# Nanobody variants against endoribonuclease YoeB

The target is endoribonuclease YoeB from Lactobacillales.

Target sequence: MSDEWVVRVHKEVKKKHIPLLEKVNLLTDYDEVIEILKRNPFTRVRNFEKLNPKHKEIFSMRINSKHRVVYTVDKKSKIVKVWAAWSHYENNVPR

Starting nanobody, numbered sequentially along the chain: EVQLVESGGGLVKPGGSLRLSCAASGRPVSSLSMAWFRQAPGKEREFVSAIRISDRTYYADSVKGRFTISRDNAKNSLYLQMNSLRAEDTAVYYCAAAAIVYRVDDPDEYDYWGQGTLVTVSS

The predicted pose of the binder on its target:
């Protein structure tokens, strides 16, 4: 617990994406992604992908074939910020 | 809405065992991240144990190896098996829940709380 990454979540994920994931029974998969991010956000699982533009440290991990968690990483502070978790609502992601 | 009701508290001698139950209603326990917290007189509420939707479990260092968190989906209940009880385990124990929890030991992340059940460990 003491050496874990801090995961912060964009307000739209809490308000909009989480209720949608619950309706389609994907909260367990989302929770597993959050657990991975807390331990190591660079773990090569769930179709881990670094997104463009590459210099902005934007990454994704799949919840399922349709939806993904899109997050940014600040290595200096060991903070991960989750920007999206629903495929049609990724406009919050800094590009 | 989710309601949580704890039971199973009581008086027990040091070295004894006790099993706490938390009956949930409104949502299945399989869809909730759940935790036990405790508060002794004159002290702040402290984290005891948590179980995530993924079934991953967490324990405070002071209870590791002695306490076991579990849930039973058929009875829609959360449990805390407490073994090798000590005087310092004396507290009111609270059940807490939320759909998603990022920091399992942060009480502010839990939306639903029970009323508490008193555990007294005394000779």
């Amino acid at each position: 617990m003491s050496d874990e990454w801090v995961v912060r979540v964009h307000k739209e994920v809490k308000k909009k994406h989480i209720p949608l994931l619950e309706k389609v029974n994907l909260l367990t998969d989302y929770d597993e992604v959050i657990e991975i991010l807390k331990r190591n956000p660079f773990t090569r699982v769930r179709n881990f992908e670094k997104l463009n533009p590459k210099h902005k440290e934007i990454f994704s991990m799949r919840i399922n074939s349709k939806h993904r968690v899109v997050y940014t990483v600040d290595k200096k502070s060991k903070i991960v910020k989750v920007w999206a978790a629903w495929s049609h609502y990724e406009n919050n992601v800094p590009r | 809405e989710v309601q949580l009701v704890e039971s199973g508290g009581g008086l027990v001698k040091p070295g004894g065992s006790l099993r706490l139950s938390c009956a949930a209603s409104g949502r299945p326990v399989s869809s909730l991240s759940m935790a036990w917290f405790r508060q002794a007189p004159g002290k702040e509420r402290e984290f005891v144990s948590a179980i995530r939707i993924s079934d991953r479990t967490y324990y405070a260092d002071s209870v590791k190896g002695r306490f076991t968190i579990s849930r039973d989906n058929a009875k829609n209940s959360l449990y805390l098996q407490m073994n090798s009880l000590r005087a310092e385990d004396t507290a009111v124990y609270y059940c807490a829940a939320a759909a998603i929890v990022y920091r399992v030991d942060d009480p502010d992340e839990y939306d639903y709380w029970g009323q508490g059940t008193l555990v007294t460990v005394s000779s």

Nothing here is measured in the lab; all structures and effects on binding are a model's predictions.

1. What happens when Y102Q puts glutamine in place of a tyrosine in the binder's CDR3 loop? Result: by the model, the variant is far less likely to bind than the start. Tyr102 rests against the target's Val9, Tyr30 and Ile34, hydrogen-bonds to Tyr30, and has a backbone hydrogen bond to Lys38. With glutamine, the model cannot place the binder reliably. A flexible polar side chain is probably a poor substitute for a broad ring on this largely hydrophobic patch. The start remains the working design.

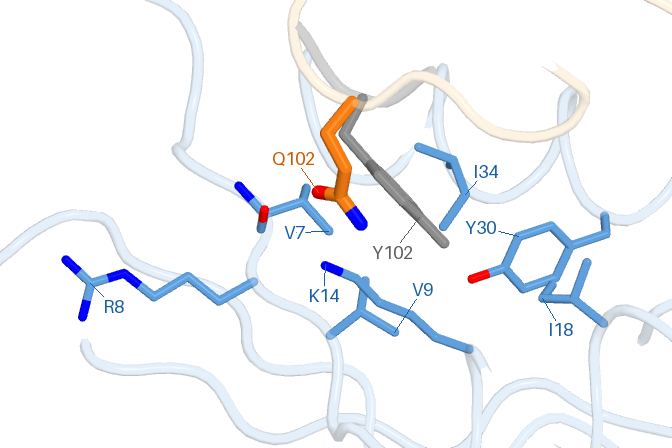
Y102Q laid onto the earlier pose, with the old side chain gray, the new one orange, and target residues including Val9, Tyr30 and Ile34 blue. Here and below, any dashes link polar atoms that lie close in one sampled model; a bond that most other predictions lack is treated as absent in the text.

2. Does I100L, which only moves a side-chain branch in CDR3, make a difference? Result: the model rates binding far less likely. The binder's Ile100 nestles among target residues Ile18, Leu27 and Tyr30, whereas the leucine variant has no dependable binding position. Since the two residues are equally large and similarly hydrophobic, shape seems to matter here. Ile100 stays.

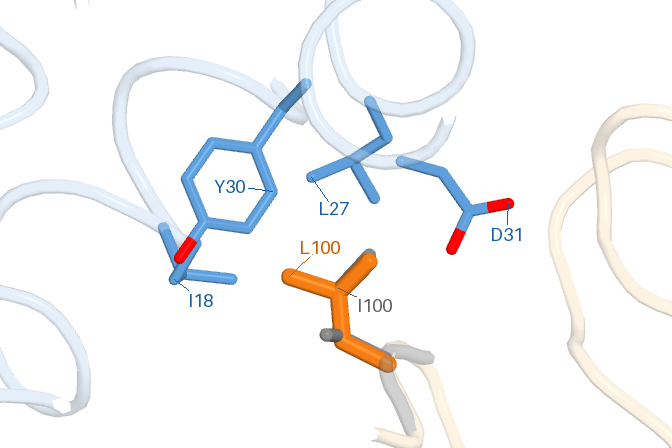
I100L overlaid on the earlier pose, with target Ile18, Leu27, Tyr30 and Asp31.

3. How does the binder respond to Y102F, which keeps the ring and removes its hydroxyl? Result: it becomes far less likely to bind, by the model. Phenylalanine could in principle cover the same patch, but it cannot make the side-chain hydrogen bond to target Tyr30, and no convincing complex emerges. This suggests that the hydroxyl matters along with the ring. The swap is dropped.

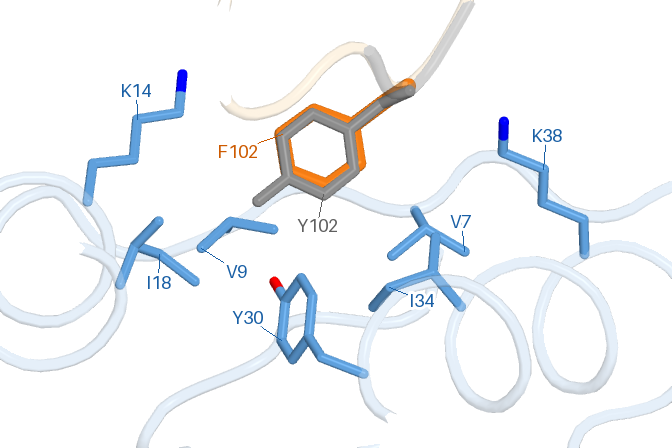
Y102F among target residues including Val9, Tyr30, Ile34 and Lys38.

4. What about Y102L, a hydrophobic side chain with no ring? Result: predicted binding is again far less likely. Tyrosine's contacts with target Val9, Tyr30 and Ile34 give way to an uncertain placement of the whole binder. Leucine offers neither a flat face nor a hydroxyl, and hydrophobicity alone appears insufficient. The working design is unchanged.

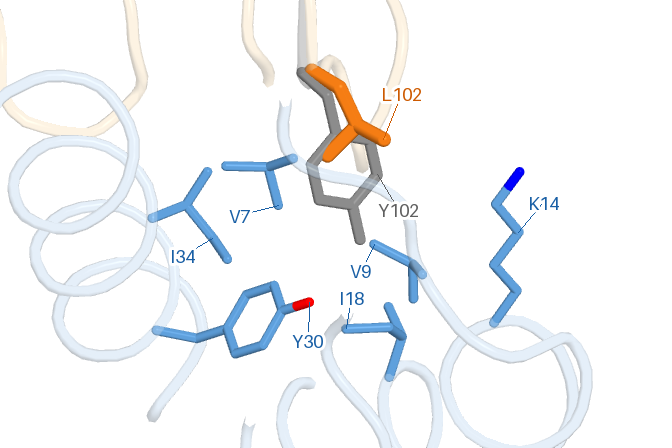
Y102L set onto the earlier pose, near target Val9, Tyr30 and Ile34.

5. In the binder's CDR2 loop, what does I53L do? Result: the model finds this variant far more likely to bind. Ile53 touches only Thr28 on the target, while Leu53 reaches Leu27, Thr28 and Asp31. Leucine branches farther from the backbone, which plausibly lets it lie across more of this helix and bury more surface. The I53L variant becomes the working design.

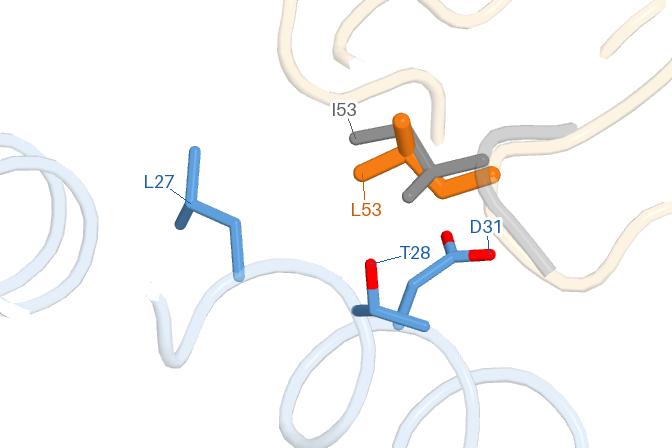
I53L beside target Leu27, Thr28 and Asp31.

6. What follows when R27F trades a positive charge in CDR1 for an aromatic ring? Result: binding is far less likely in the model's view. The binder's Arg27 forms a salt bridge with target Glu22. Phenylalanine has no charge to offer that carboxylate, and the variant finds no reliable seat on the target. Losing the charge pair is the probable cause, and Arg27 is retained.

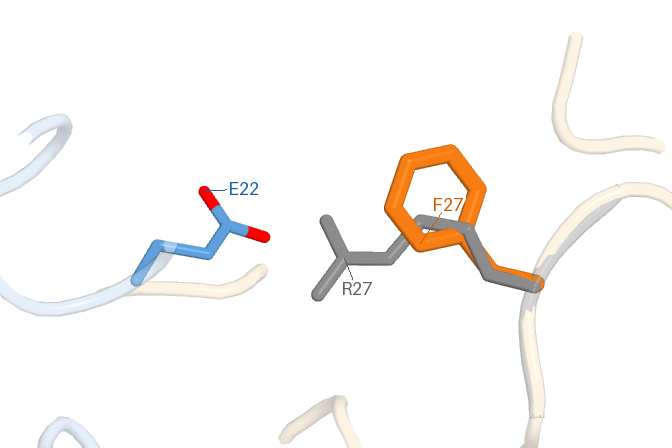
R27F superimposed on the earlier pose, with target Glu22.

7. How does R56K, one positive residue for another in CDR2, compare? Result: by the model, the variant is about as likely to bind as the working design. The binder's Arg56 lies against target Glu35 and forms a salt bridge with it, while sitting near the target's similarly charged Arg39. Lys56 keeps the Glu35 contact and the positive neighbor but loses the bridge. That bridge apparently adds little, perhaps because nearby repulsion offsets it. Arg56 stays.

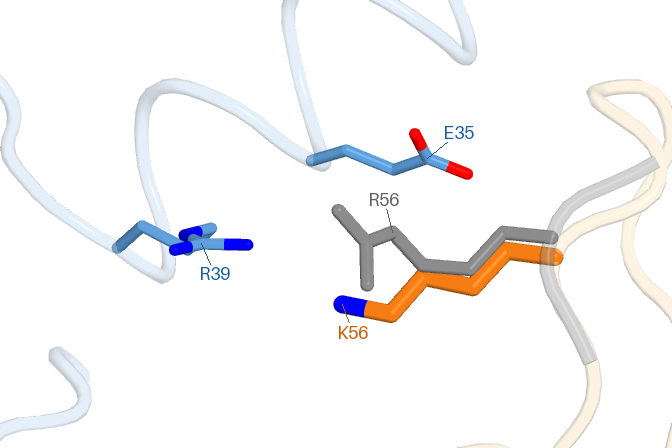
R56K with target Glu35 and Arg39.

8. What comes of T57I, which replaces a small polar CDR2 residue with a hydrophobic one? Result: the design is more likely to bind, by the model. Neither threonine nor isoleucine makes lasting contact with the target. Nearby, however, binder Ser54 now leans on target Asp31, and binder Tyr58 on target Glu35. The effect may be indirect, with isoleucine adjusting how the loop presents its neighbors. T57I joins I53L in the working design.

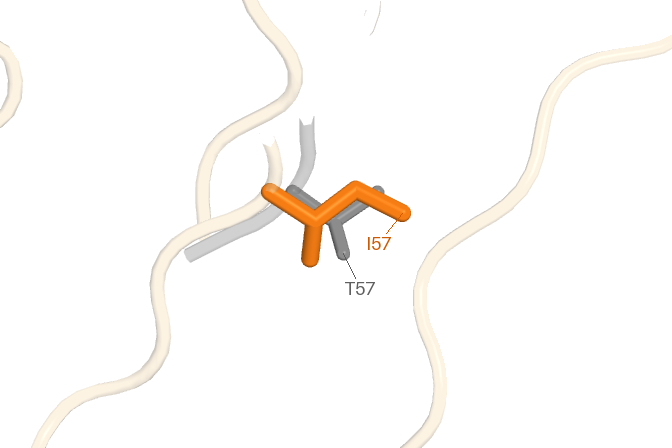
T57I, with no target residue close enough to be drawn.

9. How does R52Y, a tyrosine for an arginine in CDR2, fare? Result: the modelled chance of binding falls sharply. The binder's Arg52 lies along target Asp31 and Glu35 and forms salt bridges with both, though it also comes close to the positive Lys38. With tyrosine, the model reaches no trustworthy arrangement. The bridges are necessarily lost, and a rigid, bulky ring may also fit poorly against this helix; this round cannot separate the two effects. The swap is set aside.

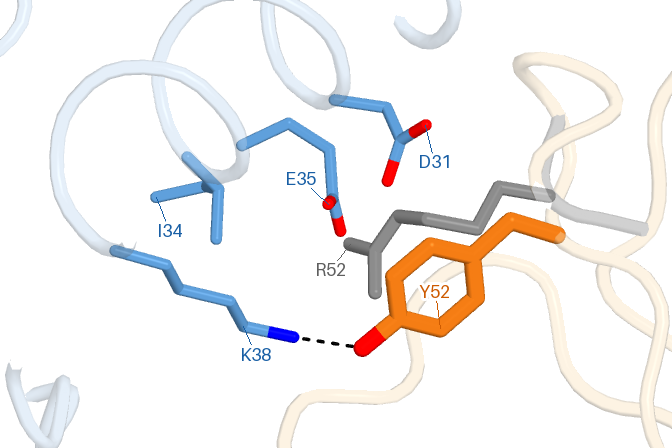
R52Y facing target Asp31, Ile34, Glu35 and Lys38.

10. Back in CDR1, what is the effect of a small polar residue, R27S? Result: the model makes the variant far less likely to bind. Serine can hydrogen-bond, but it lacks the reach and charge behind arginine's salt bridge to target Glu22, and the binder's position becomes uncertain. With both a large and a small neutral residue faring badly, crowding is an unlikely explanation. The working design keeps Arg27.

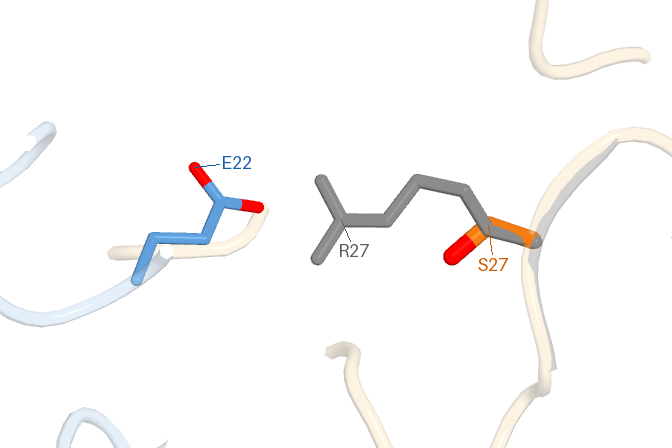
R27S placed on the earlier pose, with target Glu22.

11. What does D105Y, from acidic to aromatic, do in CDR3? Result: it leaves the design far less likely to bind, by the model. The binder's Asp105 touches Met1 at the very start of the target chain, and the tyrosine variant yields no well-defined complex. That modest contact does not explain so large a change. An effect on the loop's own shape is possible but unproven. Asp105 stays.

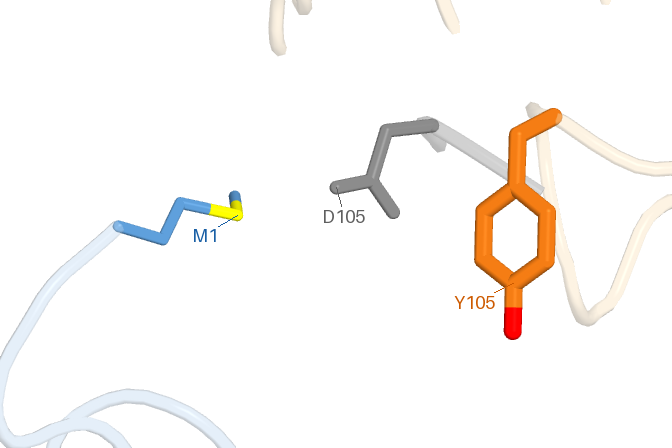
D105Y next to target Met1.

12. With I53L and T57I now in place, how does Y102F turn out? Result: as in round 3, the model judges binding far less likely. The binder's Tyr102 still sits on target Val9, Tyr30 and Ile34 and hydrogen-bonds to Tyr30, and removing its hydroxyl again leaves the docking unresolved. The gains in CDR2 do not seem to compensate, so the swap is not kept.

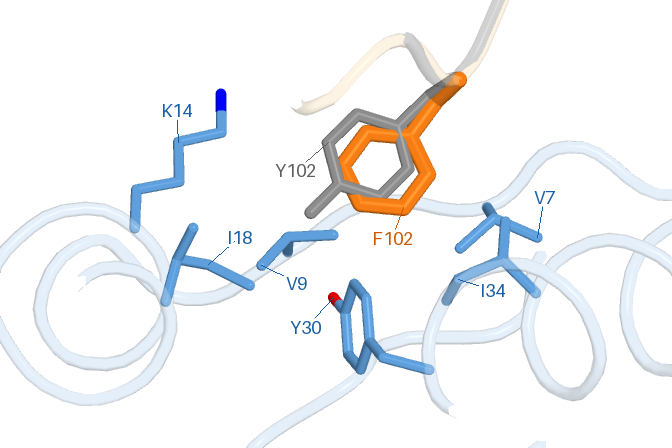
Y102F laid over the earlier pose, with target residues including Val9, Tyr30 and Ile34.

13. What if L53I restores the binder's original isoleucine while Ile57 remains? Result: the variant is less likely to bind, according to the model. Leu53 spans target Leu27, Thr28 and Asp31, whereas Ile53 now meets Leu27 and Asp31 but misses Thr28. Elsewhere, binder Ser54 loses touch with target Glu32, and binder Ile100 picks up target Ile18. As in round 5, leucine appears to cover the helix more fully, and it stays in the working design.

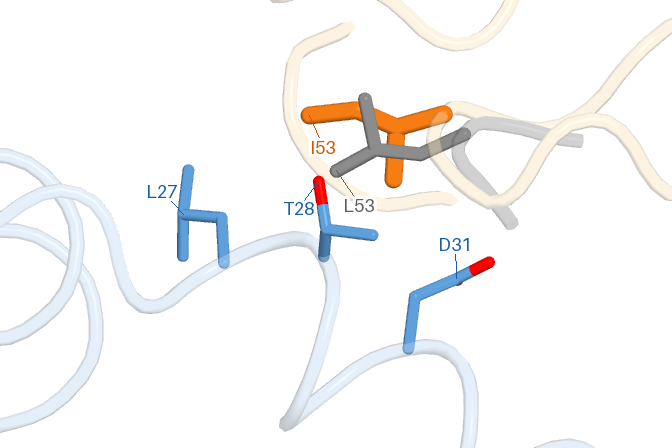
L53I against target Leu27, Thr28 and Asp31.

14. How does R103L, which removes a positive charge from CDR3, affect the design? Result: the predicted likelihood of binding goes down. Arginine and leucine alike only graze target Lys38, so the direct contacts do not account for the difference. Binder Asp105 does lose its contact with target Met1, which may signal a shift in the loop. Arg103 is retained.

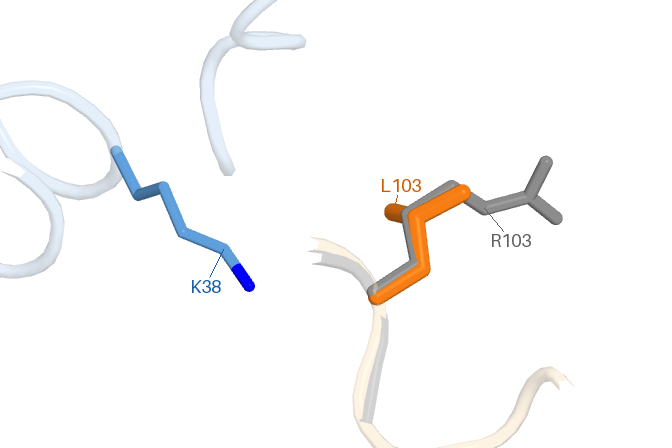
R103L near target Lys38.

15. What happens when R52S shortens the CDR2 arginine to serine? Result: binding becomes more likely, by the model. The salt bridges to target Asp31 and Glu35 disappear, but so does the close approach to the positive Lys38. Ser52 hydrogen-bonds to Asp31 and still touches Glu35. Other binder residues gain contacts too: Leu53 makes a backbone hydrogen bond to target Asp31, Tyr58 hydrogen-bonds to target Lys38, and Ile100 settles against Asp31. Binder Asp105 lets go of target Met1. A small polar residue probably relieves repulsion and lets its neighbors close in, which would also point to bulk as the trouble in round 9. R52S is carried into the working design.

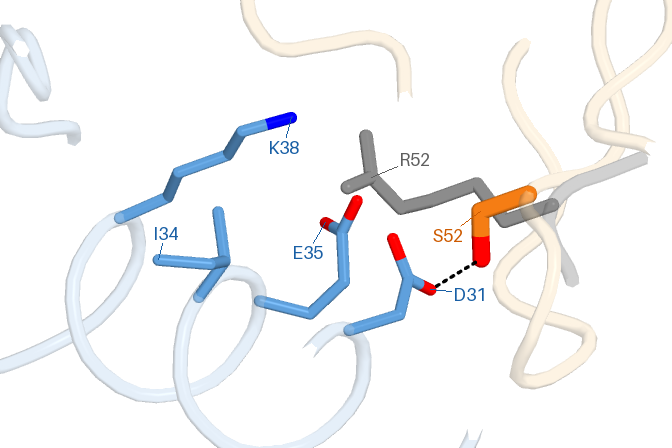
R52S with target Asp31, Ile34, Glu35 and Lys38.

16. On this working design, what does the compact valine of Y102V do in CDR3? Result: the model considers the variant less likely to bind. Val102 keeps the contact with target Ile34 and the backbone hydrogen bond to Lys38, and it adds Val7, but it gives up Val9 and all interaction with Tyr30. Binder Ser52 also slips off target Glu35. Valine seems too short to do tyrosine's job, and the swap is dropped.

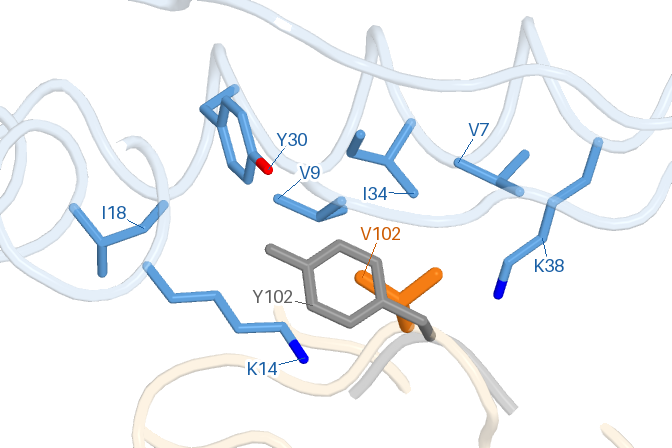
Y102V among target residues including Val7, Val9, Tyr30, Ile34 and Lys38.

17. And Y102N, which puts a small polar amide there? Result: this variant too is less likely to bind, by the model. Asn102 hydrogen-bonds to the backbone of target Val7 and keeps the backbone bond to Lys38, but tyrosine's contacts with Val9, Tyr30 and Ile34 are gone. Binder Ile100 exchanges target Leu27 for Ile18, and binder Ser52 loses target Glu35. The new hydrogen bond apparently cannot repay the lost packing and the bond to Tyr30. Tyr102 stays.

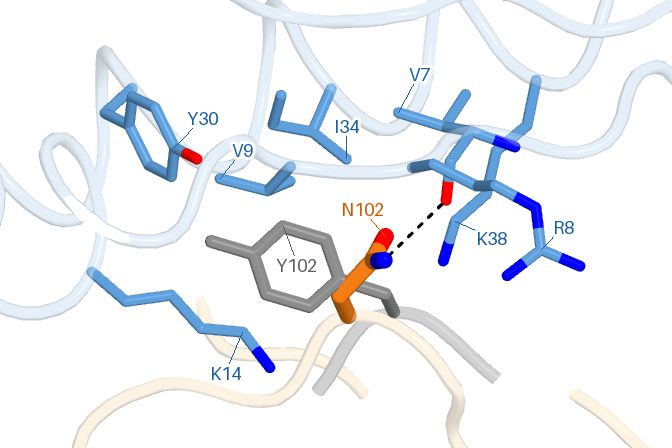
Y102N with target residues including Val7, Val9, Tyr30 and Lys38.

18. Where does Y102I, a little larger than valine, land? Result: the model puts it far below the working design in likelihood of binding. Ile102 contacts target Val7, Val9 and Ile34 and holds the backbone hydrogen bond to Lys38, while binder Ile100 gains target Ile18. Both the packing and the hydrogen bond with target Tyr30 are missing, a likely cost shared with valine and asparagine. The contacts do not explain why isoleucine suffers more. The swap is not adopted.

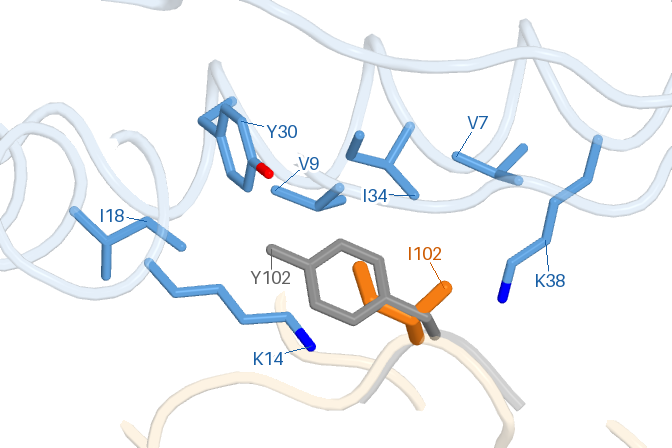
Y102I surrounded by target residues including Val7, Val9, Tyr30 and Ile34.

19. What does R27I, a branched hydrophobic residue in CDR1, bring? Result: the variant is far less likely to bind, by the model. Isoleucine cannot reproduce the salt bridge from binder Arg27 to target Glu22, and the model no longer settles on a way to dock. Together with phenylalanine and serine, this suggests a need for a long, positively charged side chain. Arg27 stays.

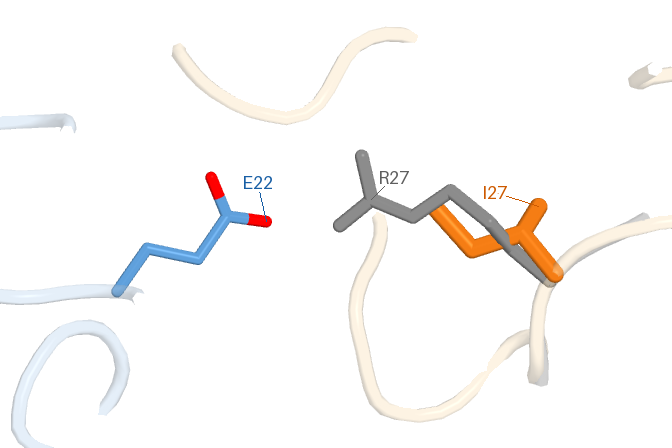
R27I mapped onto the earlier pose, with target Glu22.

The best design overall is the working design from round 15, carrying R52S, I53L and T57I. The model places its interface with confidence and finds it far more likely to bind than the start.

Final nanobody sequence: EVQLVESGGGLVKPGGSLRLSCAASGRPVSSLSMAWFRQAPGKEREFVSAISLSDRIYYADSVKGRFTISRDNAKNSLYLQMNSLRAEDTAVYYCAAAAIVYRVDDPDEYDYWGQGTLVTVSS

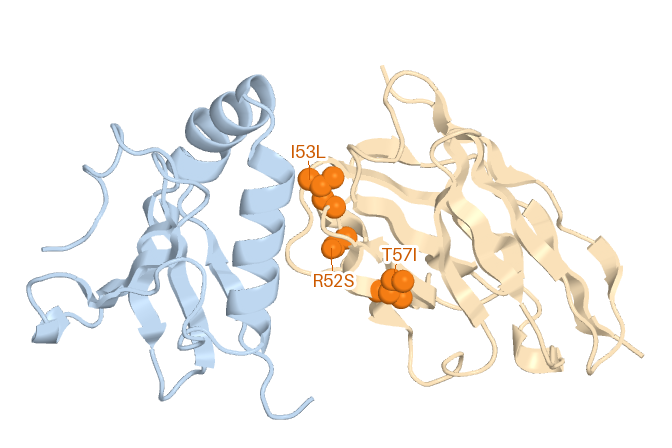
The whole final complex, with the target pale blue, the binder pale orange, and the side chains changed by R52S, I53L and T57I as orange spheres.

What does YoeB want from a binder? In CDR3, the predictions favor tyrosine at 102, with a ring to cover target Val9, Tyr30 and Ile34 and a hydroxyl to bond with Tyr30. They favor isoleucine at 100, against target Leu27, Tyr30 and Asp31. In CDR1, they favor arginine at 27, paired with target Glu22.

In CDR2, the predictions favor a close fit to the target helix running through Leu27, Asp31 and Glu35: a small polar serine at 52, leucine at 53, and isoleucine at 57 in an apparently supporting role. Binder Ser54 supplies hydrogen bonds to target Asp31, and binder Tyr58 to target Glu35 and Lys38. Arginine and lysine serve about equally at binder position 56.

By the model, the binder should avoid a bulky ring at 52, a neutral residue at 27, and any of the tested substitutes for Tyr102. Arg103 and Asp105 are best left alone despite their sparse contacts. Nor should leucine and isoleucine be treated as interchangeable, since the predictions prefer leucine at 53 and isoleucine at 100.